One arginine, halfway along a helix, gives this site its character: it offers a binder a fixed positive charge, with greasy helix positions close by. It belongs to the plasmid maintenance system killer protein from Duganella, and the sequence here may be only one domain of it.

Target sequence: MSFQAKEIRHKGLQRFWNSAGKDTSGISASKAKVTRAILVHLHTARSLDDLRGGLGVSKNFKQLSGHACRYSIEVNANWRITFDCADPHSGELTNIDLEDLHRRGGAKRH

The binder is an antibody Fv with a heavy chain (HC) and a light chain (LC), each numbered sequentially from its own first residue. Residues without a chain label belong to the target.

Starting binder: VH: DVQLKQSGPGLVQPSQSLSITCTVSGFSSTSYNAHWVRQSPGKGLEWLGVIYDDGSTNYNAAFISRLTISKDNSKSQVFFKMNSLQANDTGIYYCGREYGDDFIDYWGQGTSVTVSS VL: DIQMTQTTSSLSASLGDRVTISCRASQDILGVLNWYQQKPDGTVKLLIYYAKLLASGVPSRFSGSGSGTDYSLTISNLEQEDIATYFCQQDFSDSSTFGGGTKLEIK

The arginine is R36. In the starting model HC D102 forms a salt bridge with it. The light chain covers much of the rest: L30 packs on V34, A37 and K59, F92 on K33 and V34, Y50 on V40, and L53 on T44, while K52 pairs with the acid D50. Structures and binding verdicts alike are computed here, not measured, so whether any of these designs really binds is unknown. Each round tests its substitutions on the reference, the best design so far.

## Round 1: HC D54L and LC F92T

HC D54 has no steady target contact; LC F92 packs on K33 and V34. Would exchanging them for leucine and threonine be a step backward for this binder?

Yes, binding is predicted to worsen, and the reference stays. Neither new residue is placed reliably enough to read its contacts. Threonine is smaller than phenylalanine and has no ring, which may cost packing, but the two changes can't be separated.

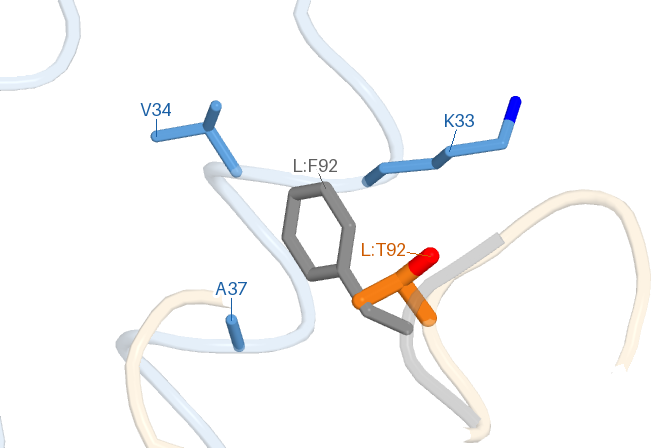
Close-up of LC F92T near K33, V34 and A37, the variant laid onto the earlier design's pose, with the old side chain gray, the new one orange and the target's residues blue. Here and below, any dashes link polar atoms that lie close in one sampled model; the text counts only contacts that most of the models share.

## Round 2: HC N33E and LC L30Y

HC N33 makes no lasting contact. LC L30 packs on V34, A37 and K59, and its backbone hydrogen-bonds to H41. What are N33E and L30Y likely to do to binding together?

Likely diminish it, by the model's estimate, so the reference is kept. The model doesn't settle on a position for either new side chain. Tyrosine is bulkier than leucine and carries a polar hydroxyl, a possible problem beside V34 and A37, though N33E could share the blame.

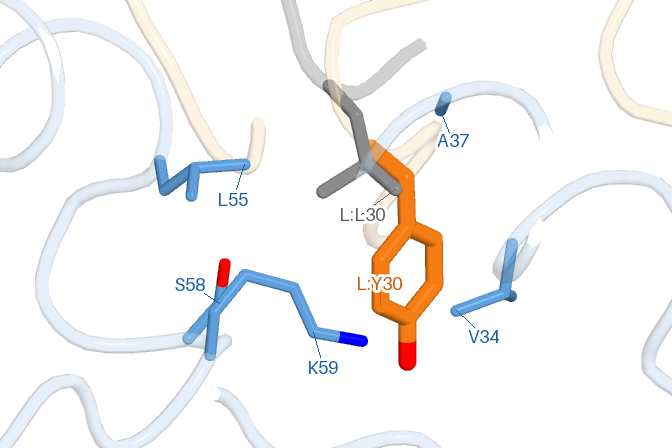
Close-up of LC L30Y with V34, A37, L55, S58 and K59.

## Round 3: HC Y52F and LC L30Y

The same light-chain substitution now comes with HC Y52F, at a position without a steady contact. How is the thermodynamic favourability of binding affected?

It is predicted to go down, and the reference doesn't move. Again the new contacts can't be read with confidence. Y52F removes only a hydroxyl, so L30Y is the likelier culprit, but this pair alone can't prove it.

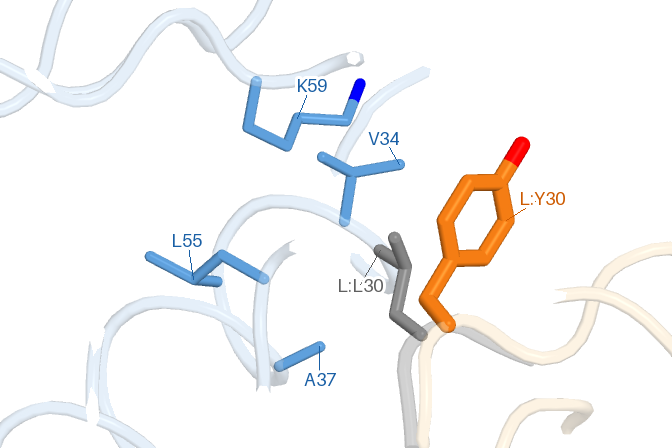
Close-up of LC L30Y with V34, A37, L55 and K59, the variant laid onto the earlier design's pose.

## Round 4: LC L30Y

Here the tyrosine stands alone, replacing the leucine that touches V34, A37 and K59. Does L30Y strengthen or weaken the complex with the target?

It weakens it, according to the prediction, and the reference survives. With no partner present, the loss belongs to L30Y itself. The pose is too uncertain to show why; tyrosine's extra size and polarity remain the plausible reason.

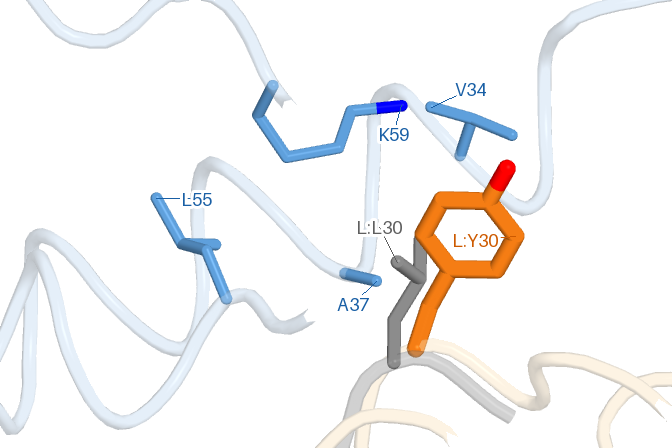
Close-up of LC L30Y with V34, A37, L55 and K59.

## Round 5: LC Y50L and LC F92M

LC Y50 packs on V40, and LC F92 on K33 and V34. Would replacing both rings with the flexible side chains of leucine and methionine tighten or loosen the grip on the target?

Loosen it, the model expects, so neither is adopted. Both replacements are still greasy, so losing greasiness is not the explanation. Losing aromatic surface might be, but no dependable contacts support that, and the two effects stay entangled.

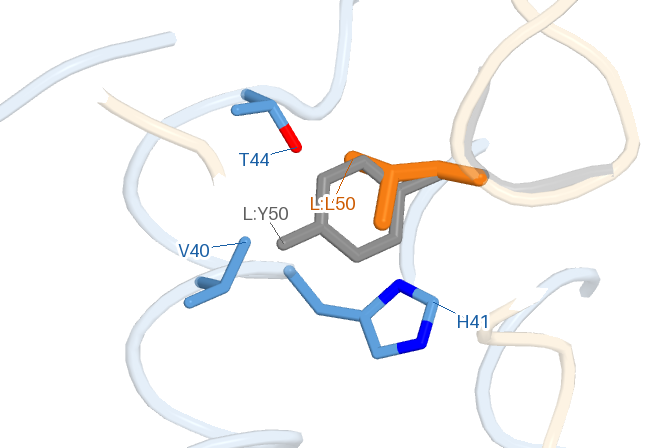
Close-up of LC Y50L with V40, H41 and T44, the variant laid onto the earlier design's pose.

## Round 6: LC G31E

LC G31 has no side chain beyond a hydrogen and no steady target contact. Briefly: G31E and binding?

Predicted to impair it; the reference is unchanged. The glutamate has no trustworthy placement. It adds both bulk and negative charge where there was neither, and either could disturb the loop beside L30.

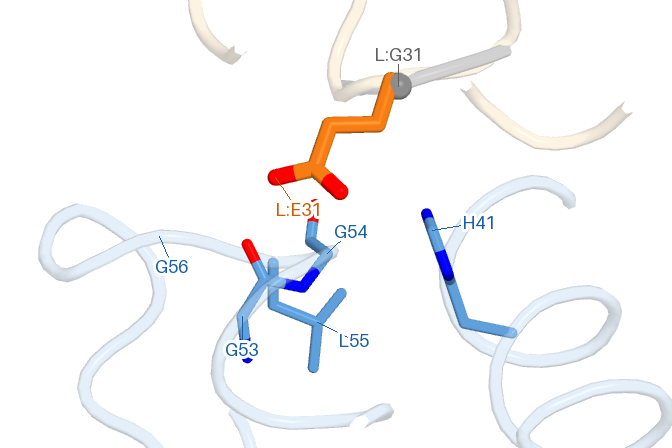
Close-up of LC G31E with H41, G53, G54, L55 and G56, the variant laid onto the earlier design's pose.

## Round 7: LC L53Y and LC F92V

LC L53 packs on T44, and LC F92 on K33 and V34. Would L53Y with F92V be a step backward for this binder?

Yes, predicted binding worsens, and the reference holds. The modelled contacts of both new residues are unreliable. Valine offers less surface than phenylalanine, a possible cost, but L53Y may matter just as much.

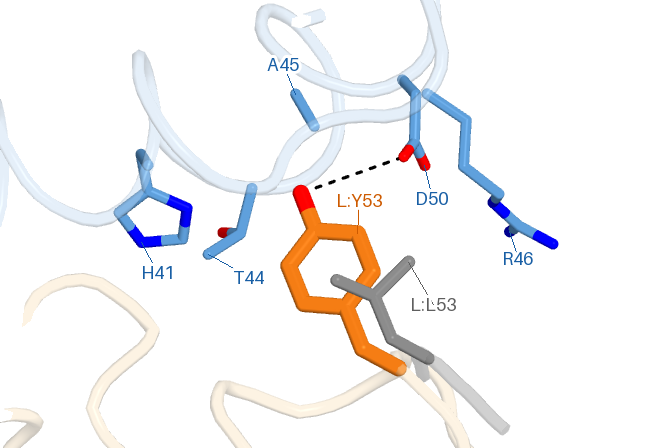
Close-up of LC L53Y with H41, T44, A45, R46 and D50.

## Round 8: HC G100E and LC S93A

HC G100 lies at the edge of R36, and LC S93 only grazes K33. What are G100E and S93A likely to do to binding?

Likely diminish it, in the model's view, leaving the reference in place. An acid near R36 looks attractive on paper, yet no reliable contact appears. Glutamate's bulk at a glycine position may be the trouble, though S93A is not cleared.

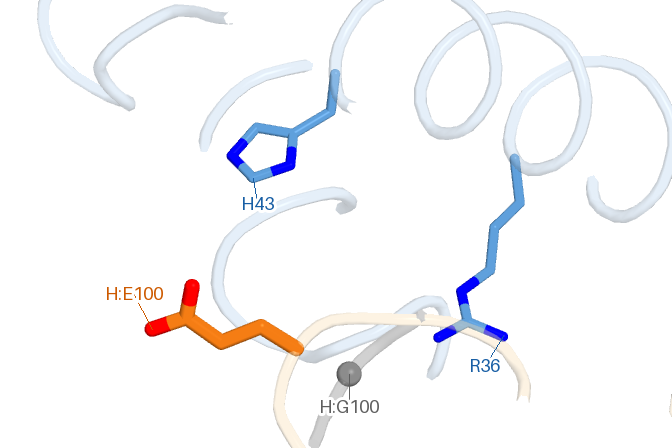
Close-up of HC G100E with R36 and H43, the variant laid onto the earlier design's pose.

## Round 9: LC K52R

LC K52 forms a salt bridge with D50. How is the thermodynamic favourability of binding affected when arginine replaces this lysine?

It is predicted to go up, by a large margin, and K52R joins the reference. The arginine side chain packs on G53 and hydrogen-bonds to its backbone, while LC D28 gains a hydrogen bond to S58. Arginine keeps the positive charge and has more hydrogen-bonding groups than lysine, which probably helps. The D50 salt bridge isn't seen in this model, so the contacts explain the gain only partly.

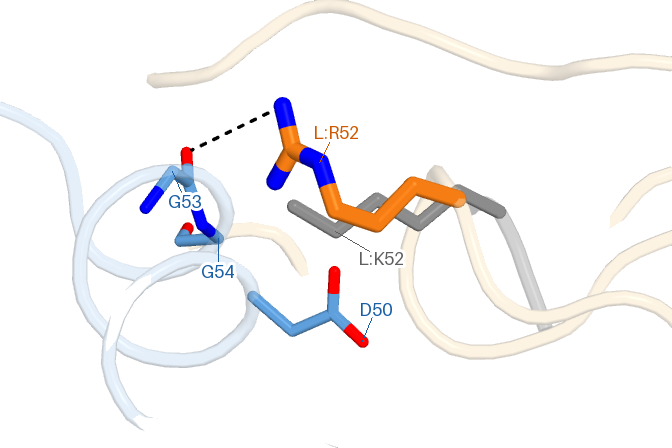
Close-up of LC K52R with D50, G53 and G54.

## Round 10: HC D101L and LC Y50I

HC D101 just reaches V40; LC Y50 now packs on V40 and H41. Does changing them to leucine and isoleucine strengthen or weaken the complex with the target?

It strengthens it, the model predicts, and both substitutions are carried forward. HC L101 packs on H43, and LC I50 keeps contact with V40 and H41. LC V32 also reaches A37 and LC D94 reaches K33, while LC R52 loses its hydrogen bond to G53. Trading a charged side chain for a greasy one at HC 101 plausibly helps, but the credit belongs to the pair.

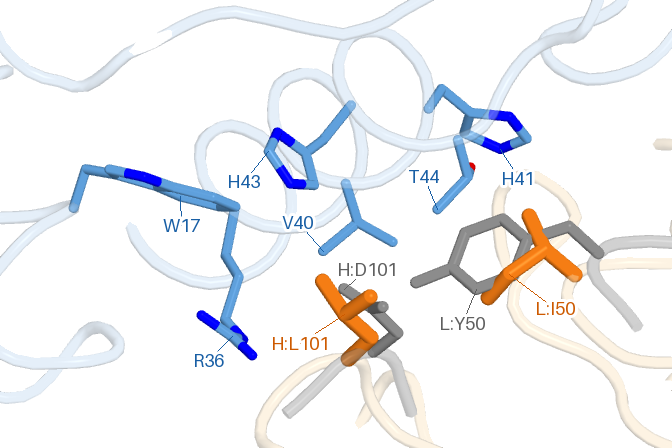
Close-up of HC D101L and LC Y50I with W17, R36, V40, H41, H43 and T44.

## Round 11: HC L101S and LC R52K

HC L101 packs on H43. LC R52 now packs on D50 and forms a salt bridge with it, despite the like charge of R46 nearby. Would L101S with R52K tighten or loosen the grip on the target?

Loosen it greatly, by prediction, so the reference keeps both older residues. The whole pose differs: HC S101 hydrogen-bonds to the backbone of G21, and LC K52 is left with a slight touch on T44. Serine's small polar side chain can't replace leucine's packing, but the fault can't be divided.

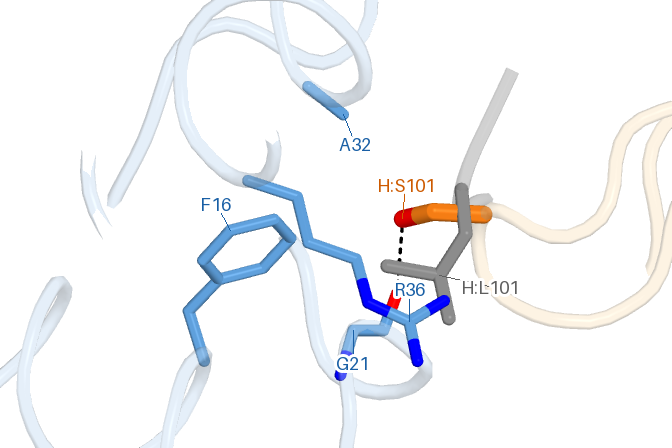
Close-up of HC L101S with F16, G21, A32 and R36, the old binder laid onto the new pose.

## Round 12: HC L101Y

The same leucine, packed on H43, is now exchanged for tyrosine. Briefly: L101Y and binding?

Predicted to impair it badly; the reference stands. Tyrosine packs on W17, A20, R36 and V40, more residues than leucine met. However, the HC G100 backbone hydrogen bond to R36 disappears, as does LC L53's packing on R46. The larger ring may win its contacts at its neighbours' expense.

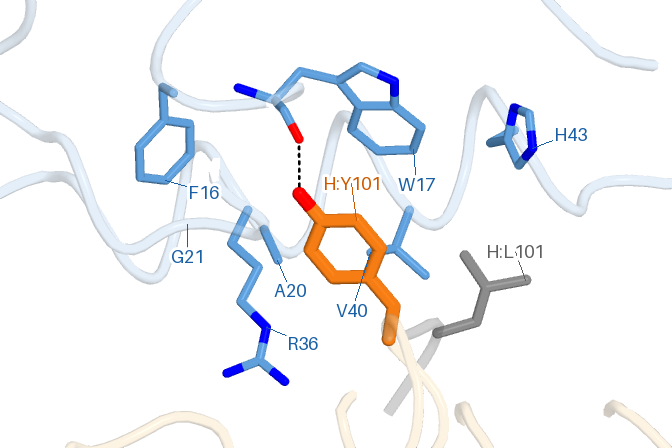
Close-up of HC L101Y with F16, W17, A20, G21, R36, V40 and H43.

## Round 13: LC L30T

LC L30 still packs on V34, A37 and K59, with its backbone bonded to H41. Would L30T be a step backward for this binder?

Yes, a large one, if the model is right, and leucine remains. No dependable pose emerges for threonine. It is smaller and more polar than leucine, so it probably fills this greasy patch less well.

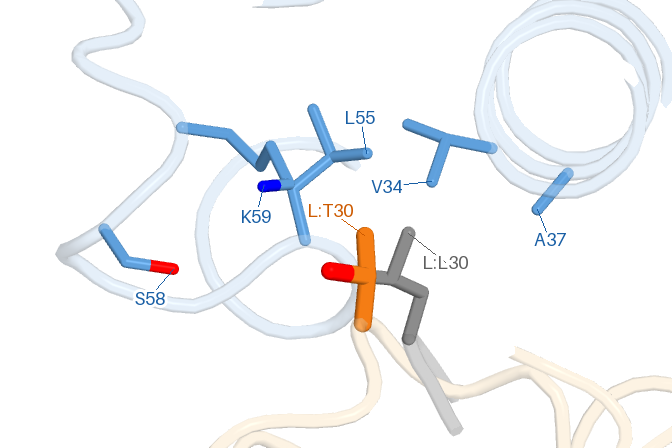
Close-up of LC L30T with V34, A37, L55, S58 and K59.

## Round 14: HC L101T

HC L101 packs on H43. What's L101T likely to do to binding?

Likely diminish it sharply, so the reference is retained. The pose shifts. HC T101 packs on R36 and hydrogen-bonds to it, LC D91 pairs with K33, and LC L30 reaches L55. Against that, three contacts vanish: HC D102's salt bridge and HC G100's backbone hydrogen bond, both to R36, and HC D54's salt bridge with K22. Two lost charge pairs probably outweigh the gains.

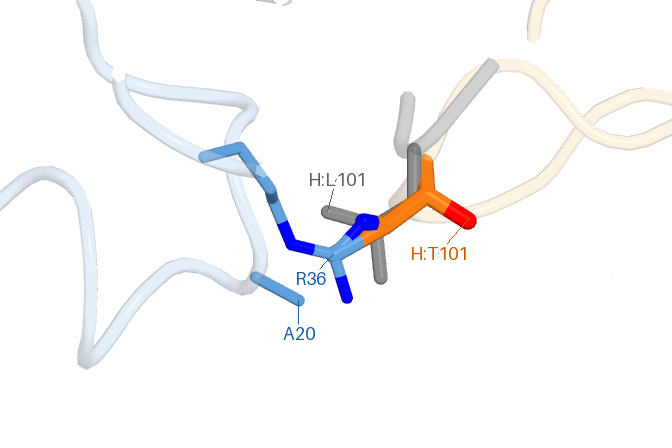
Close-up of HC L101T with A20 and R36, the old binder laid onto the new pose.

## Round 15: HC G100L and LC G31F

HC G100 gives R36 a backbone hydrogen bond, and LC G31 brushes H41 and G54. How is the thermodynamic favourability of binding affected when both glycines gain large side chains?

It is predicted to go down steeply, and both glycines stay. Neither new residue has a readable placement. Added bulk is a reasonable suspect at both positions, without showing which matters more.

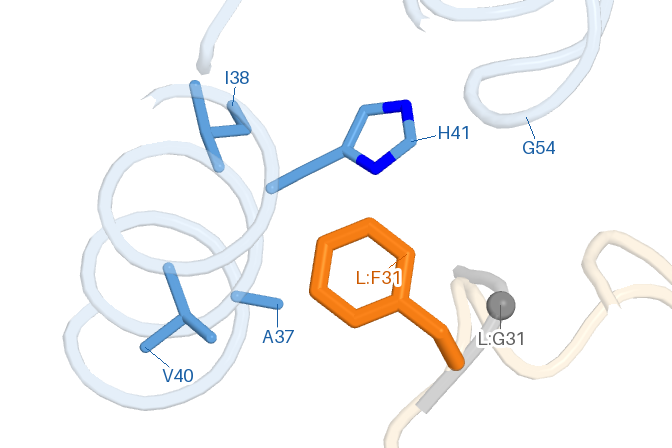
Close-up of LC G31F with A37, I38, V40, H41 and G54.

## Round 16: LC D94Q

LC D94 packs on K33 and forms a salt bridge with it. Does D94Q strengthen or weaken the complex with the target?

It does neither, as far as the model can tell, and the reference keeps its aspartate. Neutral glutamine loses the salt bridge and only skims K33. That charge pair therefore seems to add little to the predicted binding.

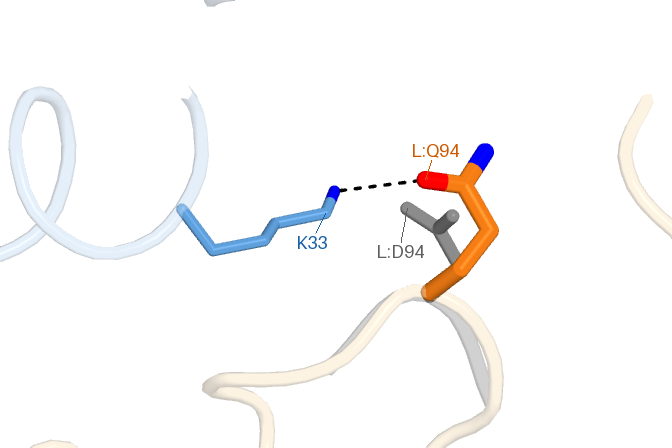
Close-up of LC D94Q with K33.

## Round 17: LC G31I

LC G31 lightly touches H41 and G54. Would G31I tighten or loosen the grip on the target?

Loosen it, the prediction says, so glycine is kept. Isoleucine does gain packing on H41, G54 and L55, but the neighbouring LC L30 loses its backbone hydrogen bond to H41. The added bulk may disturb that better-placed neighbour.

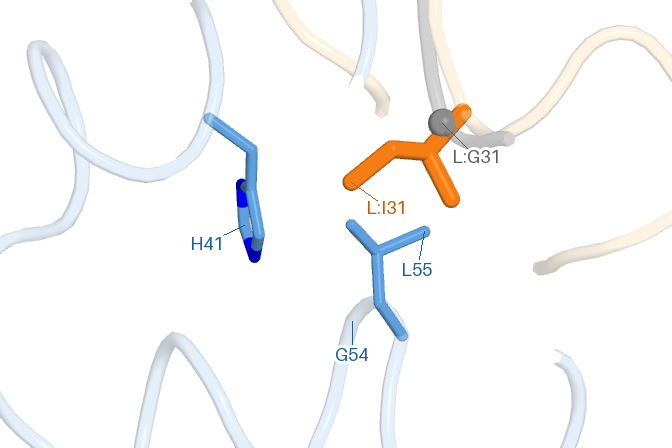
Close-up of LC G31I with H41, G54 and L55.

## Round 18: HC S56N and LC L30D

HC S56 hydrogen-bonds to K22, and LC L30 holds its place on V34, A37 and K59. Briefly: S56N with L30D and binding?

Predicted to impair it severely, and the reference is untouched. Neither replacement is confidently positioned. A charged aspartate is a poor match for V34 and A37, though S56N may contribute too.

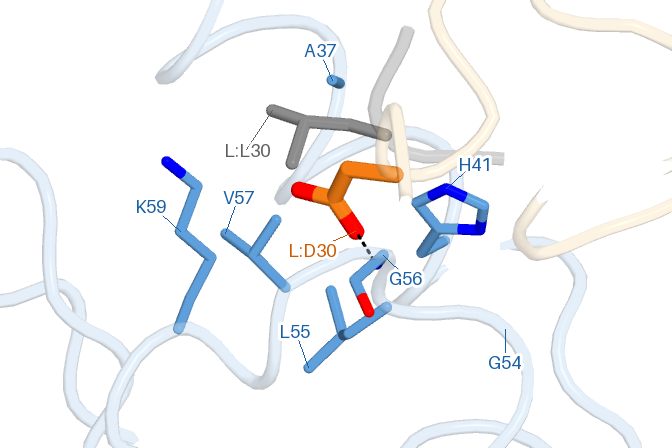
Close-up of LC L30D with A37, H41, G54, L55, G56, V57 and K59.

## What this target wants

The best design overall is the starting binder with LC K52R, HC D101L and LC Y50I, predicted to bind far better than the start.

Final binder: VH: DVQLKQSGPGLVQPSQSLSITCTVSGFSSTSYNAHWVRQSPGKGLEWLGVIYDDGSTNYNAAFISRLTISKDNSKSQVFFKMNSLQANDTGIYYCGREYGLDFIDYWGQGTSVTVSS VL: DIQMTQTTSSLSASLGDRVTISCRASQDILGVLNWYQQKPDGTVKLLIYIARLLASGVPSRFSGSGSGTDYSLTISNLEQEDIATYFCQQDFSDSSTFGGGTKLEIK

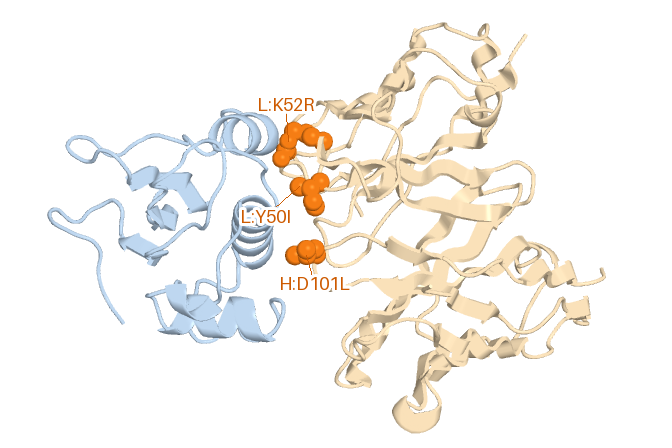
The whole final complex, with the target pale blue, the binder pale orange and the side chains that differ from the start shown as orange spheres.

The predictions favor leucine at LC 30, against V34 and A37: tyrosine and threonine each fail there alone, and aspartate fails in a pair. At LC 52 they favor arginine over lysine, facing D50 and G53. At HC 101 they favor leucine packed on H43; tyrosine and threonine both do far worse, even with new contacts of their own.

LC 31 seems to need glycine, since glutamate and isoleucine each hurt alone. HC 100 probably does too, and LC 92 probably wants phenylalanine, but those positions were changed only alongside others. Isoleucine at LC 50 is promising on the same terms.

Acids suit the basic residues, with HC D102 on R36 and HC D54 on K22, and are worth protecting, though LC D94 on K33 looks dispensable. What to avoid is bulk at the glycines, polarity against the greasy helix face, and any new contact that costs the binder its hold on R36.